Target, the bacterial copper chaperone PCu(A)C: MLPLVGSLGVAALVGCGPGTSRIEVADAVVPVPATADSAAIYLRITNDGDADDRLLKVSTPRAELTTLHKTTVDPDGRATMAGVGSVKIPAGETVSLSPGGLHLMMLQPDRLAAGDTVDLTLTFEQAGTVTVPATVTDDIDDVVGRG

Starting binder, an 82-residue minibinder: SEELERIFRKYARKAKKAKTFRKLREILEELSKEAGIEIPEEAFIFVLHLKRAKRANGRFGAHFGDFEDAFYNFFSDFARQQ

Structure prediction before any mutation:
Amino acid sequence: MLPLVGSLGVAALVGCGPGTSRIEVADAVVPVPATADSAAIYLRITNDGDADDRLLKVSTPRAELTTLHKTTVDPDGRATMAGVGSVKIPAGETVSLSPGGLHLMMLQPDRLAAGDTVDLTLTFEQAGTVTVPATVTDDIDDVVGRG
Amino acid sequence: SEELERIFRKYARKAKKAKTFRKLREILEELSKEAGIEIPEEAFIFVLHLKRAKRANGRFGAHFGDFEDAFYNFFSDFARQQ
């Protein structure tokens, strides 16, 4: 029997925690809204960690509600849009929120003008909250030219 | 109808060239008025998707220049639902 191997400092040092996510959010833009009722948000989320994460919600003081949406476009050009509950951010991957795919939607936003900054708070399941600025733009190339 | 197709293709060409969101909004508002349809939020996002797809590889589905066809198909389908 090994009664005393409890040099337990060793066990504590070897007791690696579960994997962690490491979230970075970049290139956040808001097109000047087409209607007064809503504004889209596009951005990129990179997980440089070794555990998956999920984006659960987004909020901003500039809108009453922000929702997650997915657009599906078939080969005939038909588009459908549906809300989604969360977005998976796999370890080691970048998820781009862009036209024709995933995006965020501000509902009942404040008035937004080109050049404005909109502060976004993104809530992730593992990483918690990340706050980033988004730039309001009138230039379509700021949204479609990101590649 | 042929008149509706003419309208949609006219505005497809305008939308293809638009460089600002303000201009694109104006184009879609004019389309709404001339075609007698309401413009859903999906329409704005769809047009941005078409522009992004064209920029990324110069193609939509099978063919170069299909922006106008994709635009026409989207708005035709939407108009029939109204």
């Amino acid at each position: 029997m090994l009664p005393l191997v409890g040099s337990l400092g060793v066990a504590a040092l070897v007791g690696c925690g579960p994997g962690t996510s490491r979230i970075e959010v970049a290139d956040a833009v808001v097109p000047v809204p087409a209607t007064a009722d809503s504004a889209a948000i596009y951005l990129r989320i990179t997980n440089d960690g070794d555990a998956d994460d999920r984006l659960l919600k987004v909020s901003t003081p500039r809108a009453e509600l922000t929702t997650l949406h997915k657009t599906t476009v078939d080969p005939d050009g038909r588009a459908t849009m549906a809300g989604v509950g969360s977005v998976k951010i796999p370890a080691g991957e970048t998820v781009s929120l862009s036209p024709g795919g995933l995006h965020l939607m501000m509902l009942q936003p404040d008035r937004l003008a080109a050049g404005d900054t909109v502060d976004l708070t993104l809530t992730f399941e593992q990483a918690g909250t990340v706050t980033v600025p988004a730039t309001v733009t009138d230039d379509i190339d700021d949204v479609v030219g990101r590649g | 109808s042929e008149e509706l197709e003419r309208i949609f293709r006219k505005y497809a060409r305008k939308a293809k060239k638009a460089k600002t969101f303000r201009k694109l909004r104006e184009i879609l508002e004019e389309l709404s008025k001339e075609a007698g349809i309401e413009i859903p939020e999906e329409a704005f996002i769809f047009v941005l998707h078409l522009k992004r797809a064209k920029r990324a590889n110069g193609r939509f589905g099978a063919h170069f220049g299909d922006f106008e066809d994709a635009f026409y198909n989207f708005f035709s389908d939407f108009a029939r639902q109204q």

The site spans the target's strands around A40, M81 and M105, neighbouring loops that include A34, P99 and D138, and a helical stretch from I140 to G145. The binder meets it mainly with its second and third helices. All structures and binding effects here are computed, and only experiments could confirm them.

## Trial 1

What does F21Y/E41L/E42Q do to the starting binder? Predicted binding is much weaker, and the binder cannot be placed reliably. Binder F21 originally lies against target P31, I140 and V143, while E41 hydrogen-bonds to target S38 and E42 touches target M81. A hydroxyl may fit poorly among those nonpolar groups, and leucine cannot keep the side-chain bond, but neither explanation is tested alone.

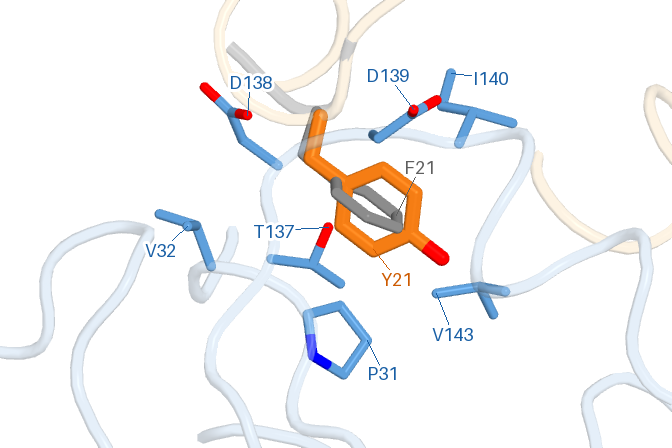
F21Y near target P31, I140 and V143, with the old side chain gray, the new one orange and target residues blue. Here and below, any dashes link polar atoms that lie close in one sampled model; the discussion ignores those that don't recur across predictions.

## Trial 2

How does L24M/L48P fare? The modelled interface deteriorates sharply. Both binder leucines rest on target I140, with L48 also reaching P99, whereas their replacements only graze the target. Proline may also distort the third helix, since it lacks the backbone NH that helical hydrogen bonding needs.

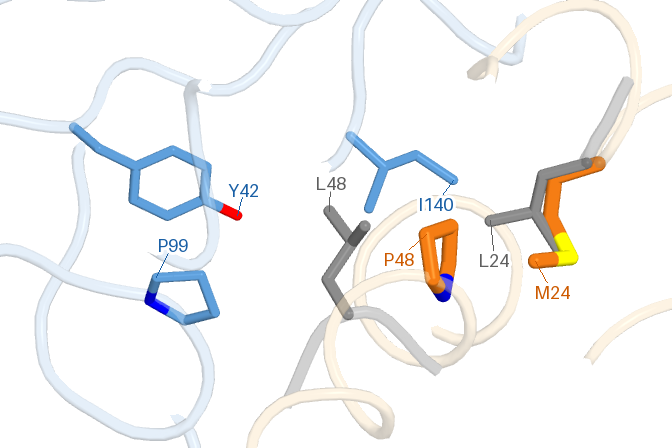
L48P and L24M with target Y42, P99 and I140.

## Trial 3

What happens with R22S/I45F? Predicted affinity is higher, and this becomes the working design. Binder S22 keeps the backbone hydrogen bond to target D138 and adds another through its hydroxyl. Where binder I45 touches only target M81, F45 also covers A40, H103 and M105, suggesting that the ring fills this largely nonpolar patch better. Either swap, or both, could account for the gain.

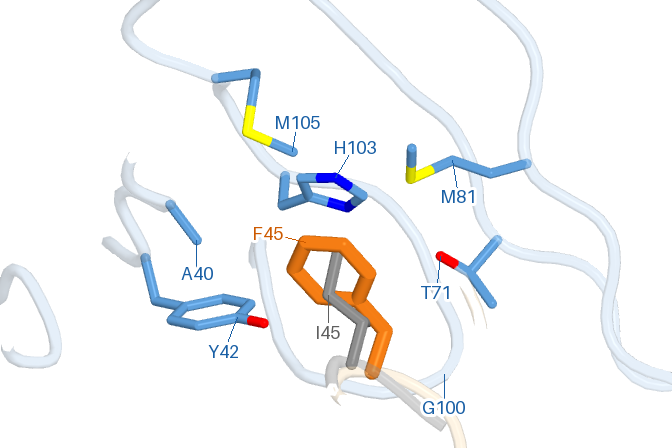
I45F among target A40, M81, H103 and M105.

## Trial 4

Where does S22A/L24R lead? The predicted effect is strongly negative, leaving no dependable binding arrangement. Alanine lacks the hydroxyl that binder S22 offers target D138, and arginine brings a charge where binder L24 meets the nonpolar target I140. Both are plausible costs.

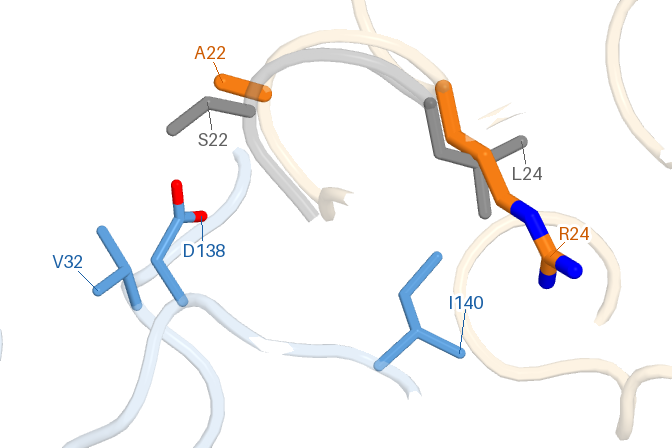
S22A and L24R beside target V32, D138 and I140.

## Trial 5

What comes of F21M/R25K/F74Y? The modelled interface improves, and all three swaps enter the working design. Binder M21 touches fewer residues than the phenylalanine, but keeps target P31, I140 and the backbone bonds to D138. Binder K25 hydrogen-bonds to the target backbone at A34, where arginine in the preceding model uses P33. Binder Y74 has no stable hold here on target A79, which F74 touches. These contacts do not readily explain the gain.

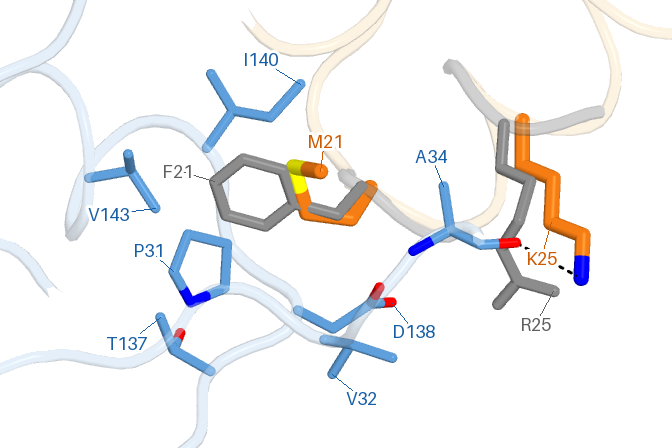
F21M and R25K with target P31, A34, D138 and I140.

## Trial 6

Does E41Q/F78L change anything? Predicted binding is stronger, so the pair is carried forward. Binder Q41 keeps the hydrogen bond to target S38 without glutamate's charge, and binder position 78 has no lasting target contact before or after. Elsewhere, binder F46 picks up target V73 and binder D77 settles against target R78, so the benefit may be indirect.

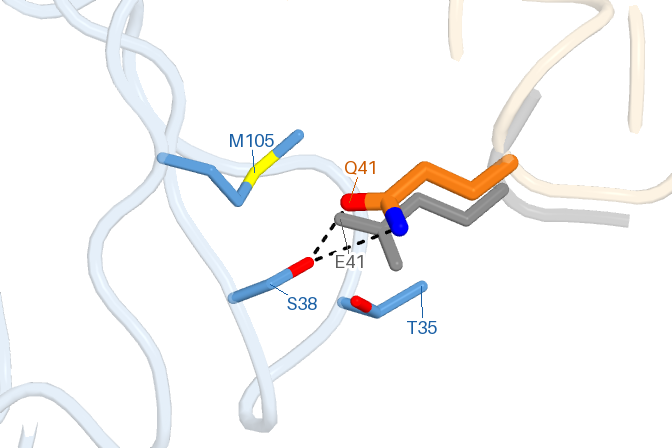
E41Q near target T35, S38 and M105.

## Trial 7

What is the effect of T20L/F45A/R55T? The combination is predicted to be harmful, and the working design stands. Binder position 20 still touches target D138, but A45 gives up the ring's cover of target A40, M81 and M105. Binder T55 loses arginine's salt bridge to target D141 and its contact with V144 and G145. Either loss could matter.

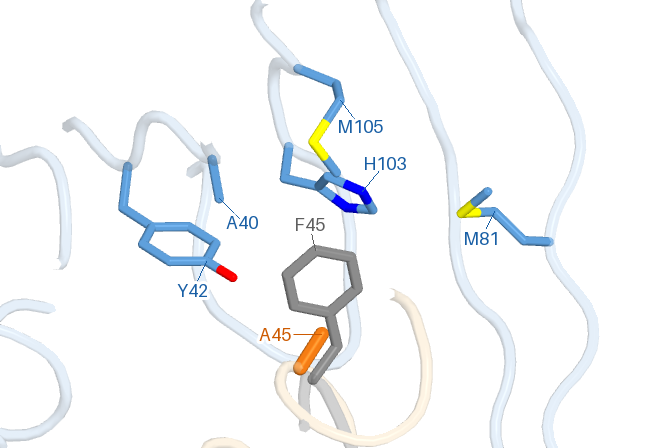
F45A facing target A40, M81 and M105.

## Trial 8

How about F46L/Q81R? Predicted affinity is essentially unchanged, and the swaps are not kept. Binder L46 meets target V73 and A79 just as phenylalanine does, so an aromatic ring seems dispensable there. Binder position 81 goes from brushing target R78 to no consistent contact.

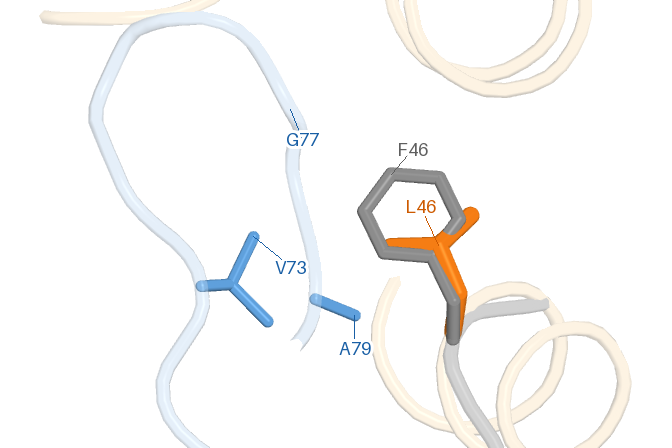
F46L with target V73, G77 and A79.

## Trial 9

What does L48Y/F64R bring? Predicted affinity is far lower. Binder Y48 keeps target P99 but trades I140 for P31 and Y42, and binder L24 loses I140 too, suggesting that the larger ring disturbs the packing there. Binder R64 also abandons phenylalanine's contact with target G77, so the cost may be shared.

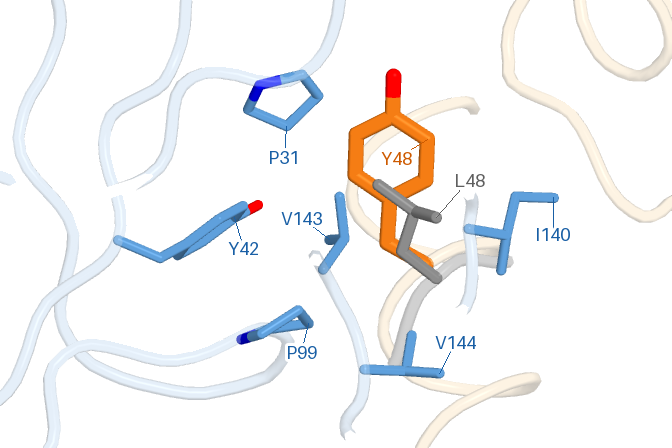
L48Y among target P31, Y42, P99 and I140.

## Trial 10

How does the design respond to M21I/F45V? The predicted effect is negative. Binder I21 preserves methionine's contacts and adds target V32. Binder V45 keeps target M81 and finds T71, but no longer reaches A40 or M105. The smaller side chain at 45 is the likelier cause, though the trial does not separate the two.

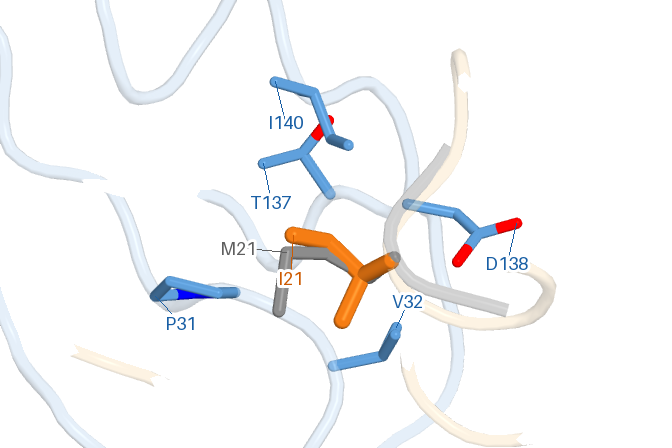
M21I beside target P31, V32, D138 and I140.

## Trial 11

What follows from K25D/F64Y? Predicted binding is weaker. Binder D25 still touches target A34 but loses lysine's hydrogen bond to its backbone, as expected of a carboxylate, which cannot donate to a carbonyl. Binder Y64 rests on target G77 as phenylalanine does, so the visible loss is at 25, although a cost from the new hydroxyl remains possible.

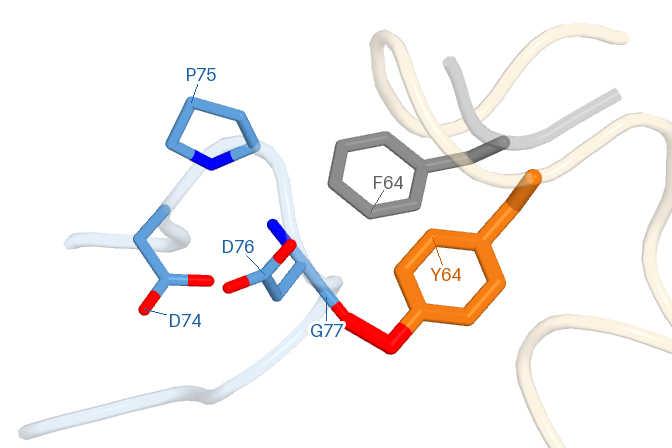
F64Y next to target D74, P75, D76 and G77.

## Trial 12

What difference does F45M/R52Q make? The pair is predicted to be harmless but no better, and the working design stays. Binder M45 covers the ring's target partners plus Y42 and H103, suggesting that a long, flexible nonpolar chain also suits this patch. Binder Q52 keeps target V144 but loses P99 and the hydrogen bond to S98. A gain and a loss may be cancelling.

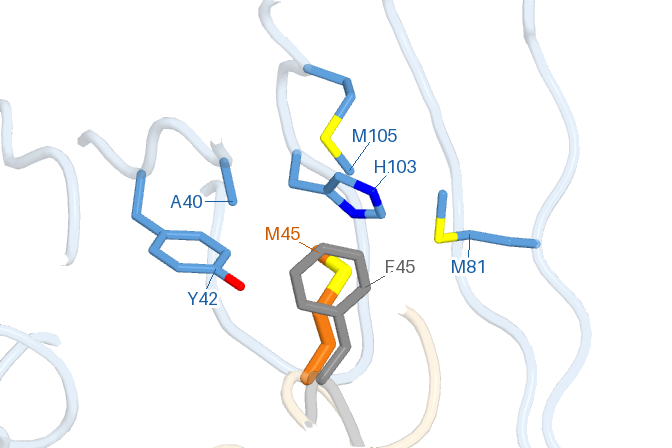
F45M among target A40, Y42, M81, H103 and M105.

## Trial 13

How does T20E/Q41F/L48H turn out? The modelled interface deteriorates severely, with no credible placement of the binder. Glutamate puts a negative charge where binder T20 touches the acidic target D138. Phenylalanine cannot form binder Q41's hydrogen bond to target S38, and histidine brings a polar ring to binder L48's seat on target P99 and I140. Any of these might contribute.

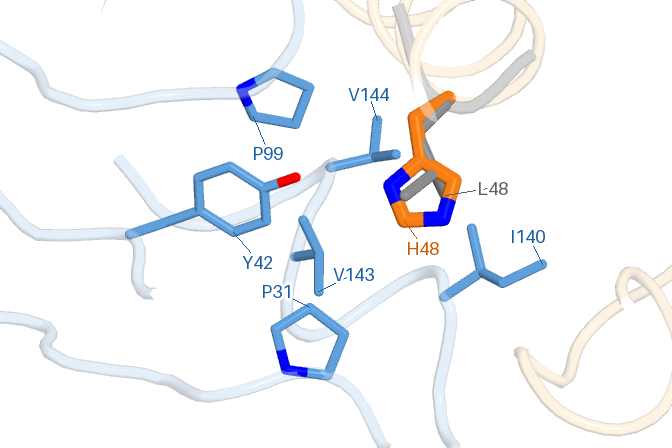
L48H near target P31, Y42, P99 and I140.

## Trial 14

What does M21Q/Y74D do? The predicted effect is large and negative. Binder Q21 keeps methionine's contacts and even adds a hydrogen bond to the backbone of target V32, though burying an amide beside target P31 and I140 may be costly. Binder Y74 rests on target A79 in the current working design, whereas D74 scarcely reaches it, and binder F46 loses target V73. The cause could lie at either site.

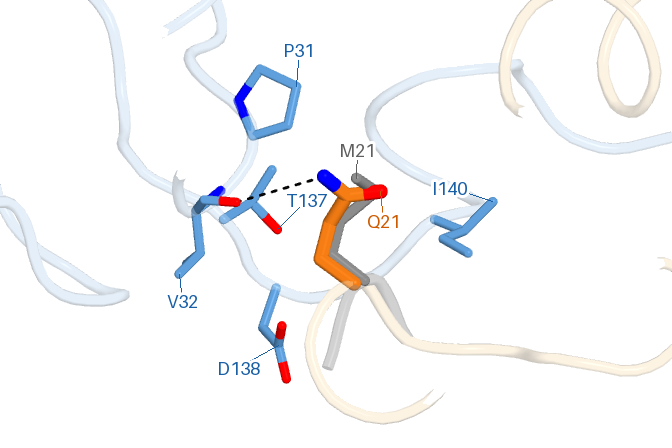
M21Q with target P31, V32, D138 and I140.

## Trial 15

What is the result of M21L/H49G? Predicted binding stays about level, and neither swap is adopted. Binder L21 reproduces methionine's contacts with target P31, D138 and I140. Binder G49 largely lets go of target P99 and G100, but binder F60 now reaches target V73 and G100, perhaps compensating.

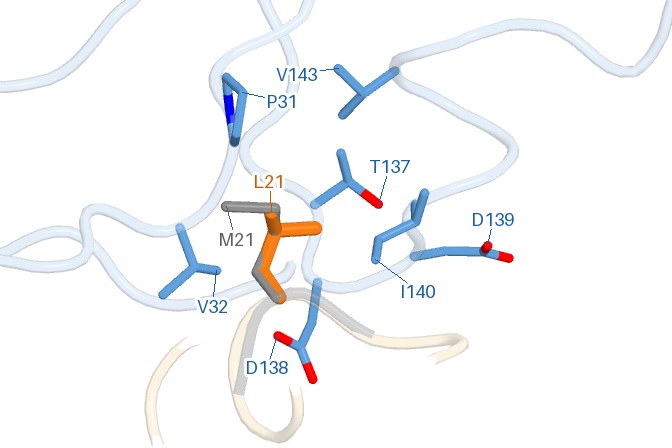
M21L beside target P31, D138 and I140.

## Trial 16

How does K19H/F46W compare? Predicted affinity is lower. Binder H19 keeps the backbone hydrogen bond to target I140, and binder W46 still meets target V73 and A79. Binder D77 packs less closely on target R78, perhaps because tryptophan is bulkier, but the contacts offer no firm explanation.

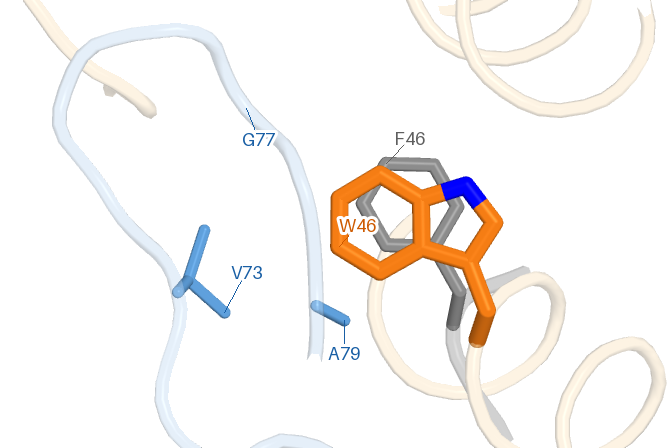
F46W against target V73, G77 and A79.

## What this target wants

The best design comes from trial 6 and carries F21M/R22S/R25K/E41Q/I45F/F74Y/F78L. Its predicted binding is much stronger than the starting binder's, and its interface is modelled with confidence.

Final sequence: SEELERIFRKYARKAKKAKTMSKLKEILEELSKEAGIEIPQEAFFFVLHLKRAKRANGRFGAHFGDFEDAFYNYFSDLARQQ

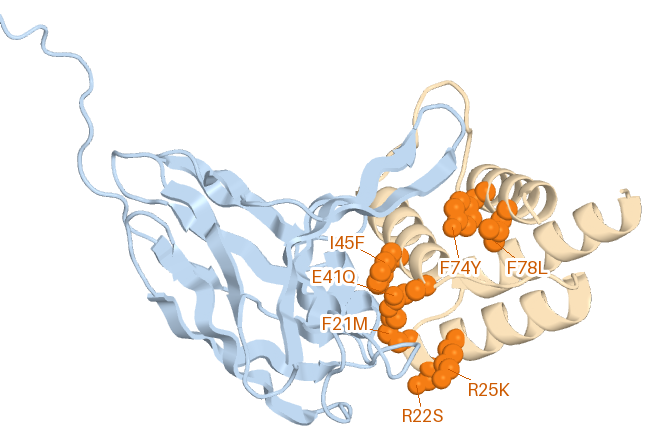
The final complex, with the target pale blue, the binder pale orange and side chains that differ from the start as orange spheres.

The predictions favor nonpolar packing around target I140, with methionine or leucine at binder position 21 and leucines at 24 and 48. Target A40, M81 and M105 appear to want a large nonpolar side chain at binder 45, either phenylalanine or methionine. Phenylalanine or leucine at binder 46 suits target V73 and A79.

Around this core, the favored design bonds its backbone at 19, 21 and 22 to target I140 and D138. Its polar side chains pair S22 with target D138, K25 with the backbone of target A34, Q41 with target S38 and R55 with target D141.

The predictions discourage polar or charged groups at binder 21, 24 and 48, proline at 48, small residues at 45, tryptophan at 46, acids at 25 and 74, and side chains at 41 that cannot hydrogen-bond. Every trial combines swaps, so each of these preferences remains an inference.